# Minibinder variants against a pyridoxamine 5'-phosphate oxidase domain

The target is a pyridoxamine 5'-phosphate oxidase N-terminal domain-containing protein from the Terrabacteria group.

Target sequence: MRLDPNTALARARAARVARLGTTDRTGGPHLVPVTFALSPSGRILVTAVDQKPKSTTDLRRLRNIAADNRVSVLADDYDEDWTRLWWVRLDGTAAVATTDTERAEAIAWLTAKYPQYRDNVPRGPVIRVEIRTVTGWAYTG

Starting binder: SQRRKNQMYTLIQVYKFQIDDDEGVLEFMRELFPDIGISLSDKDLREVLALIKKLVAEGKTKSEIADALVAFIDEKQN

The two are predicted to dock like this:
């Protein structure tokens, strides 16, 4: 059953991990697991590069977004009782946060959600996704 | 363009994240620029890095640095 946008956003907000989808220059898909937070309005998703990279491979999501800013973020939950299955996909456009205000907001949202970030605040670039489309599905709403 | 400026914001943020790792920033640029349709020599990439360092040291804003980078790249592409 298709979820209404507010129910879908609430499930996405509660999810602890999602998968960030980007495309490379040739249209090839790239998927990484991310921690993330939603803005209070649910219009913005933020995720940080929180570890100093050991190679350029760790920064591929940033290159992909620079080349093509269209992204998708998928959260789901598996249960052996399939009547409890659901997924939510957030589609939008991504950019690296450019202002101190944008960065500070994102860090505040991430540290509120993840105690681990309170102990080790992310220092890397912050990706901001402007959410354009919310799609949710559940077996039994 | 605003698209180019946004791409330079990404580079500036990677530079600031990898401060004191010039070879890491250079390696990132060698992959980034072809991905976004820009062809620069290794000498030019080192000039980009030097320009970023100079403008950061001068206290320029990220917007000012991005504008300077776009201008530098446009000059090299002409």

All structures and binding changes here are predicted and scored by computer, not measured in the lab.

## Nonpolar side chains on helices 1 and 2

Step 1 applies L32->E and I36->A to the template, meaning the best design so far, which for now is the starting binder. The pair is predicted to weaken binding greatly. In the template, binder L32 lies against target R63, and binder I36 covers target A66 and A67. The variant cannot be placed on the target with confidence, so its contacts are unknown. Lost nonpolar packing is a plausible cause, though neither edit can be blamed alone. Both are dropped.

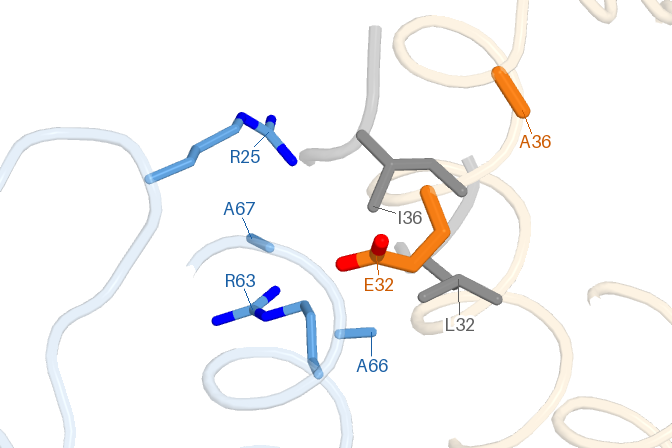
L32->E and I36->A near target R25, R63, A66 and A67, with old side chains gray, new ones orange and target residues blue. In every panel, a dashed line is a polar contact in that particular model; the text follows the consensus of the predictions, so the two can differ.

Step 2 combines F17->V with E27->L and is far inferior by the score. Binder F17 normally nestles among target V49, Q51, K52, P53, R123, G124 and P125, while binder E27 rests on target T56. No reliable arrangement emerges for the variant. Valine is probably too small to replace the ring, but the edit at 27 may contribute. The template stays.

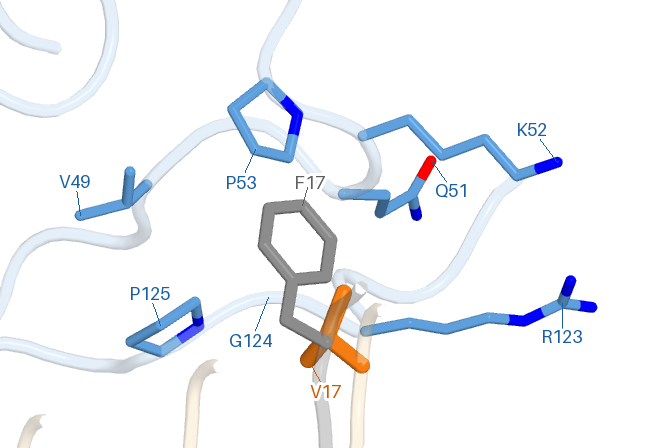
F17->V among target V49, Q51 to P53 and R123 to P125.

Step 3, F17->L alone, is computed to be unfavorable. Leucine keeps target Q51, P53 and P125 but loses V49, K52, R123 and G124, and binder T10 shifts from target V96 to L62. Since leucine is also hydrophobic, the site seems to reward the size and flat shape of the ring. F17 is retained.

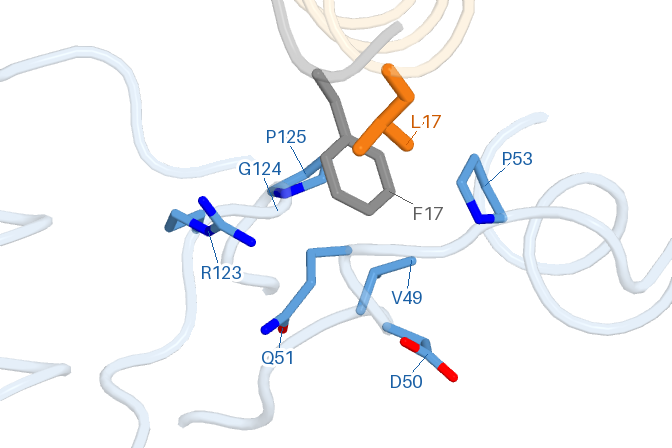
F17->L with target V49 to Q51, P53 and R123 to P125.

## Polar groups along the two helices

Step 4 makes Y9->M, and the variant is expected to be a weaker binder. Both side chains lean on target T98, but binder Q13 now loses touch with target P125. The rigid tyrosine ring may seat this part of helix 1 better than a flexible methionine does. Y9 stays.

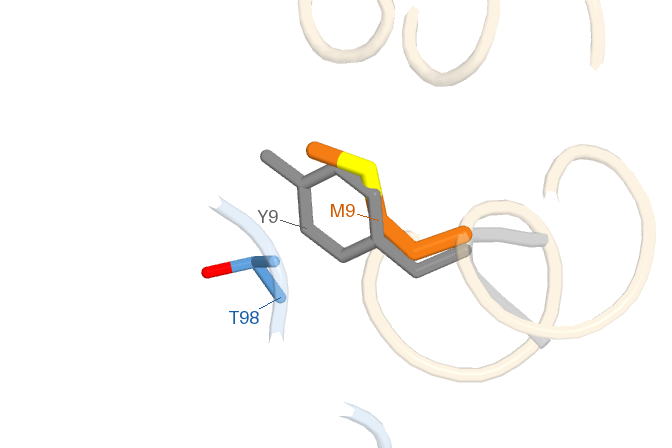
Y9->M beside target T98.

In step 5, E31->S is predicted to weaken binding. Binder E31 hydrogen-bonds to target T56 and lies along target R63, forming a salt bridge with it. Serine still touches R63 but makes neither polar interaction, presumably because it is short and uncharged. The edit is discarded.

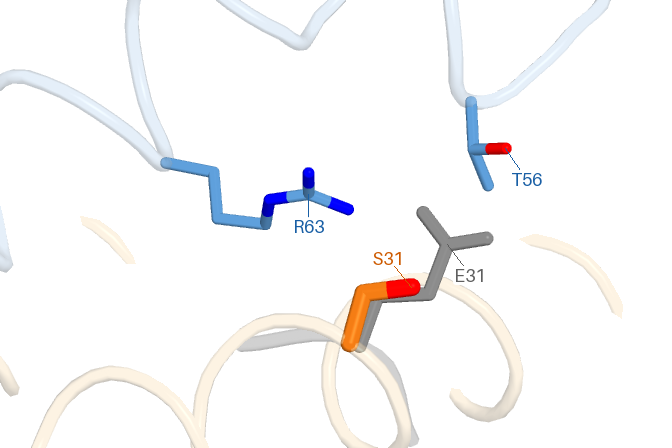
E31->S with target T56 and R63.

Step 6, Q13->E, is superior by the score. Glutamate keeps the packing against target V96 and P125 and gives up a hydrogen bond to the backbone of target A97, while binder T10 gains contact with target L62. These contacts do not clearly explain the gain. The E13 variant becomes the template.

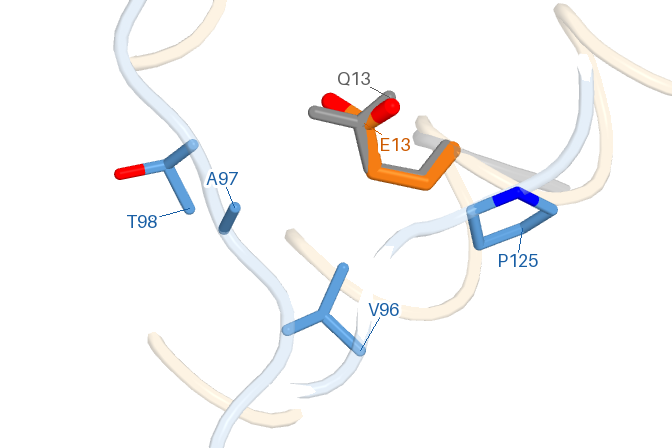
Q13->E near target V96, A97, T98 and P125.

## Position 32, with the first loop and helix 1

Step 7 pairs D21->A with L32->A and is computed to be strongly unfavorable. Binder D21, in a loop, only grazes target K54, whereas binder L32 sits against target R63. The variant's placement is too uncertain to read new contacts. Shortening the leucine is the likelier cause, although the pair cannot prove it. Neither edit is kept.

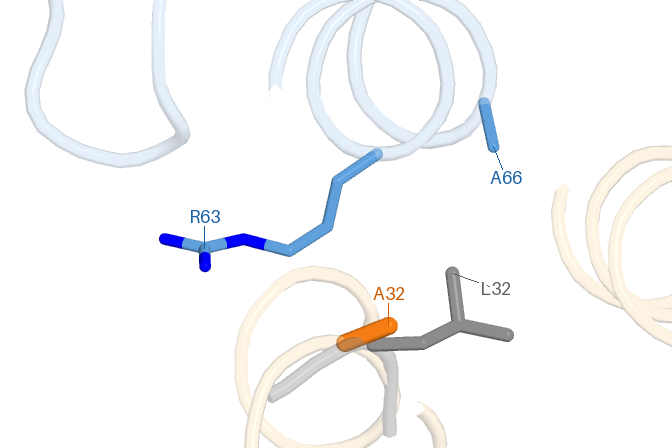
L32->A near target R63 and A66.

Step 8, V14->A with L32->S, is expected to give a much weaker binder, again without a dependable bound structure. In the template, binder V14 just brushes target L59, L62 and P125. Glutamate, alanine and serine at binder position 32 have all accompanied large losses, which suggests a need for nonpolar bulk beside target R63, though each comes with a second edit. The template is unchanged.

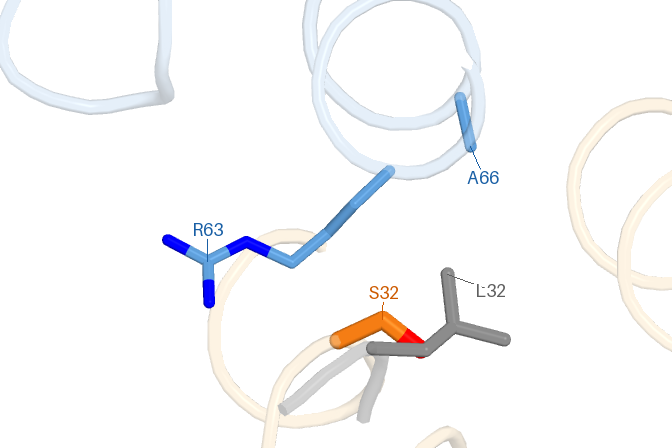
L32->S near target R63 and A66.

## Helix 1 and the outlying helix 3

Step 9 introduces Q18->L and L45->I, which together are predicted to strengthen binding. Binder Q18 touches only target P53, while leucine reaches target K52 as well. Binder F28 also gains contact with target T56. Position 45, on helix 3, makes no lasting target contact in either form. Leucine plausibly suits the proline ring and the lysine's carbon chain, but an effect of I45 through the binder's fold cannot be excluded. Both edits enter the template.

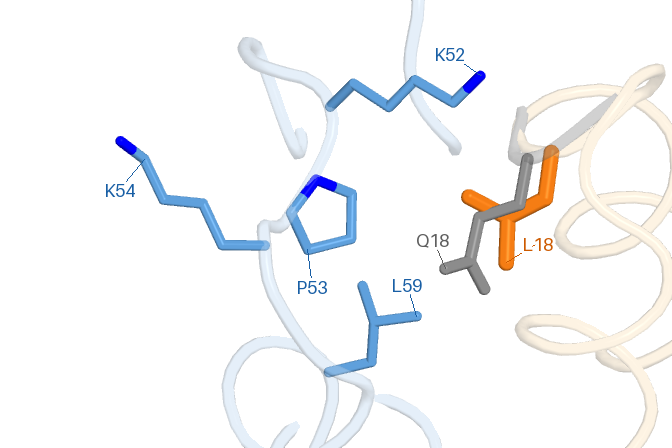
Q18->L with target K52, P53, K54 and L59.

Step 10, K43->D, is about level by the score. Neither side chain at this helix 3 position holds a contact with the target, which may be why reversing the charge matters so little. The contact between binder F28 and target T56 disappears at no evident cost. The template keeps K43.

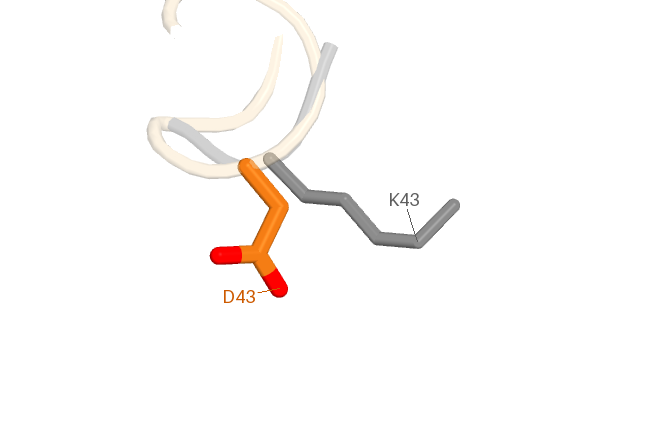
K43->D, with no target residue near enough to draw.

In step 11, T10->I is computed to be favorable. In the current template, binder T10 touches only target V96. Isoleucine keeps that contact and adds target L62, I65 and A66, and on helix 4 the binder's K62 comes to rest on target T98. Replacing a hydroxyl with a larger hydrocarbon group probably fills this nonpolar patch better and avoids burying a polar atom. I10 is carried forward.

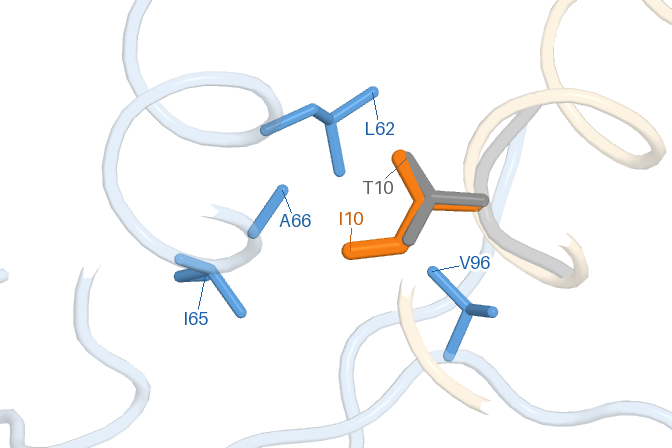
T10->I among target L62, I65, A66 and V96.

## The end of helix 2

Step 12, L32->F, leaves predicted binding about the same. The ring lies on target A66, whereas leucine meets target R63. Three other contacts lapse: binder F17 with target K52, binder L18 with target P53, and binder E27 with target T56. A larger hydrophobic residue appears to be tolerated without any advantage, so L32 stays.

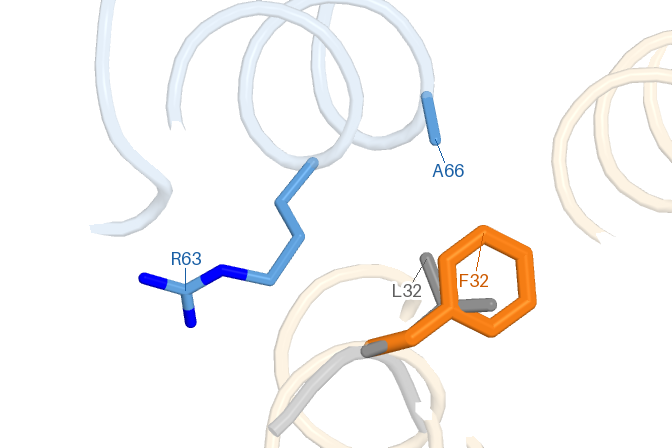
L32->F beside target R63 and A66.

Step 13 makes D35->E, which is computed to be neutral. Here binder D35 touches target R25 and forms salt bridges with both R25 and R63. The longer glutamate trades these for a hydrogen bond to the R25 backbone and approaches the like charge of target D24. The backbone of binder P34 also gains a hydrogen bond to R25. Gains and losses may cancel, and D35 is retained.

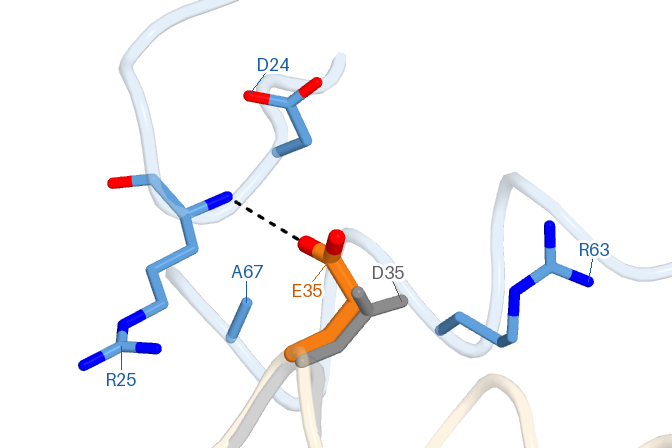
D35->E with target D24, R25, R63 and A67.

With L32->M, the step 14 variant is expected to bind about as well as the template. Like phenylalanine, methionine exchanges target R63 for A66. Binder F28 gains target L62, while binder F17 loses target K52 and P53, and binder L18 also loses P53. Position 32 seems to accept large nonpolar side chains of several shapes. The edit is not adopted.

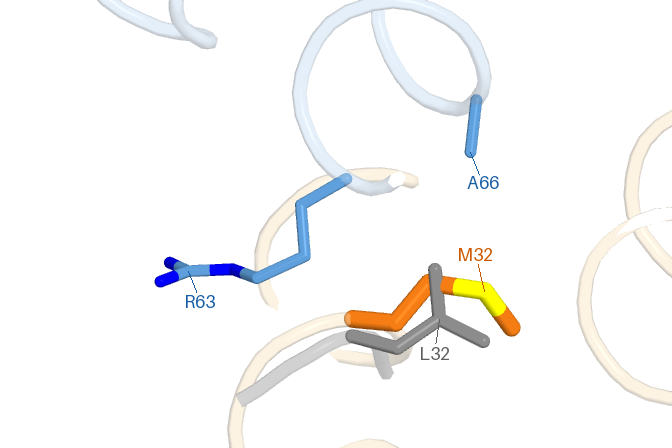
L32->M beside target R63 and A66.

## Around target V96 to T98

Step 15 combines E13->Q with S63->D and is inferior by the score. Binder residue 13 touches target V96 and P125 either way, and binder residue 63, on helix 4, has no persistent target contact before or after. Its neighbor K62, however, loses its packing against target T98. The result agrees with the preference for glutamate in step 6, but S63->D may share responsibility. E13 and S63 remain.

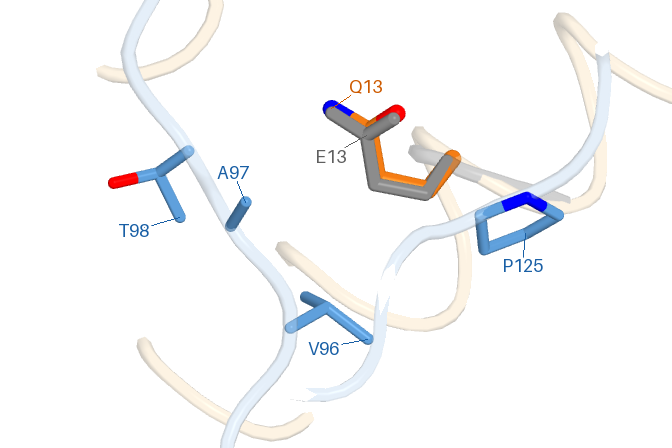
E13->Q near target V96, A97, T98 and P125.

## Facing the target loop around P53

Step 16, D21->Y, makes no appreciable difference to predicted binding. In this template the aspartate only skims target K52, and tyrosine finds no steady partner. This tolerance supports the inference that L32->A drives the loss in step 7. The template keeps D21.

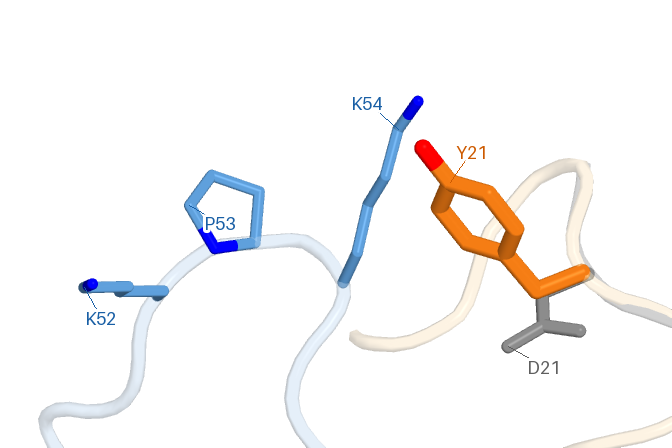
D21->Y near target K52, P53 and K54.

In step 17, G24->R roughly ties with the template by the score. Binder G24 hardly reaches target T56, whereas arginine lies along target P53 and S55 and hydrogen-bonds to their backbones. The cost of ordering a long, well-hydrated side chain may offset these new contacts. G24 stays.

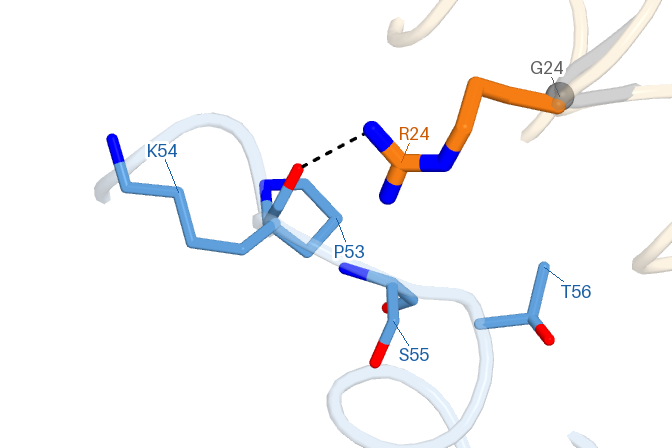
G24->R with target P53, K54, S55 and T56.

Step 18 joins V14->L with F17->I and is predicted to weaken binding sharply. Binder residue 14 touches target L59 in both forms. Isoleucine at 17 keeps target P53, G124 and P125 but loses V49, Q51, K52, L59 and R123, and binder L18 slips off P53. Removal of the ring is the likely main cause, in line with step 3, although V14->L is never tested alone. Both edits are dropped.

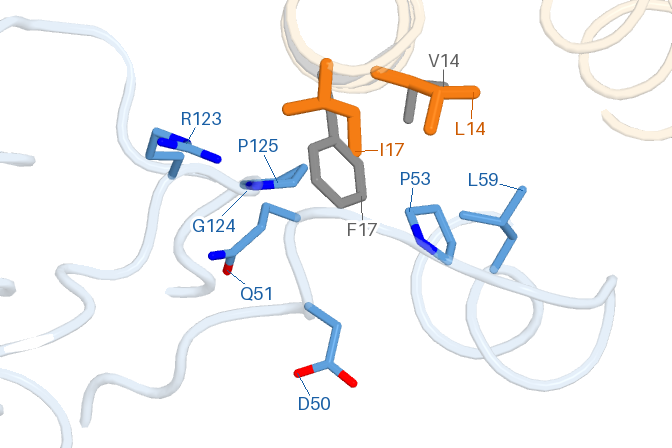
F17->I and V14->L with target D50, Q51, P53, L59 and R123 to P125.

## The whole interface

The best design is the template set in step 11. It carries T10->I, Q13->E, Q18->L and L45->I, has a confidently predicted interface, and is expected to be a much stronger binder than the start.

Final binder: SQRRKNQMYILIEVYKFLIDDDEGVLEFMRELFPDIGISLSDKDIREVLALIKKLVAEGKTKSEIADALVAFIDEKQN

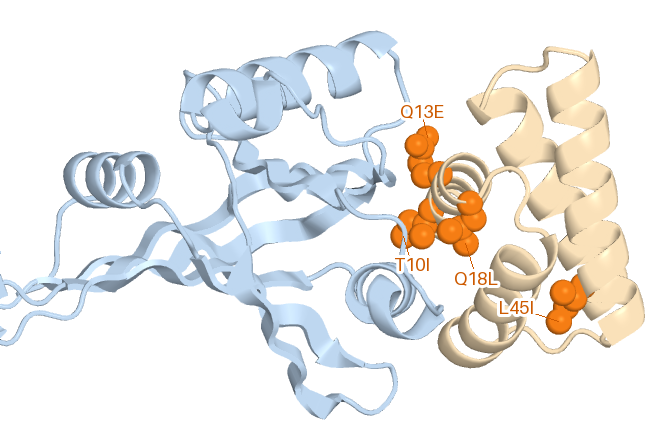
The final complex, with the target pale blue, the binder pale orange and side chains that differ from the start as orange spheres.

The predictions favor an interface carried by binder helices 1 and 2. On helix 1, they favor phenylalanine at 17 between the target's P53 and P125 loops, and isoleucine at 10 on the nonpolar patch of target L62, I65, A66 and V96. Tyrosine is preferred to methionine at 9, and glutamate to glutamine at 13. Leucine at 18, tested only together with I45, appears to suit target K52 and P53.

On helix 2, the predictions favor surrounding target R63 with acidic and nonpolar groups: glutamate at 31, either acid at 35, and a large hydrophobic residue at 32, with binder I36 covering target A66 and A67 nearby. The single edits tried at binder positions 21, 24 and 43 offer no computed benefit. The changes to avoid are replacing the ring at 17 with a smaller aliphatic side chain, removing the salt bridge at 31 and, judging from paired edits, making position 32 small or polar.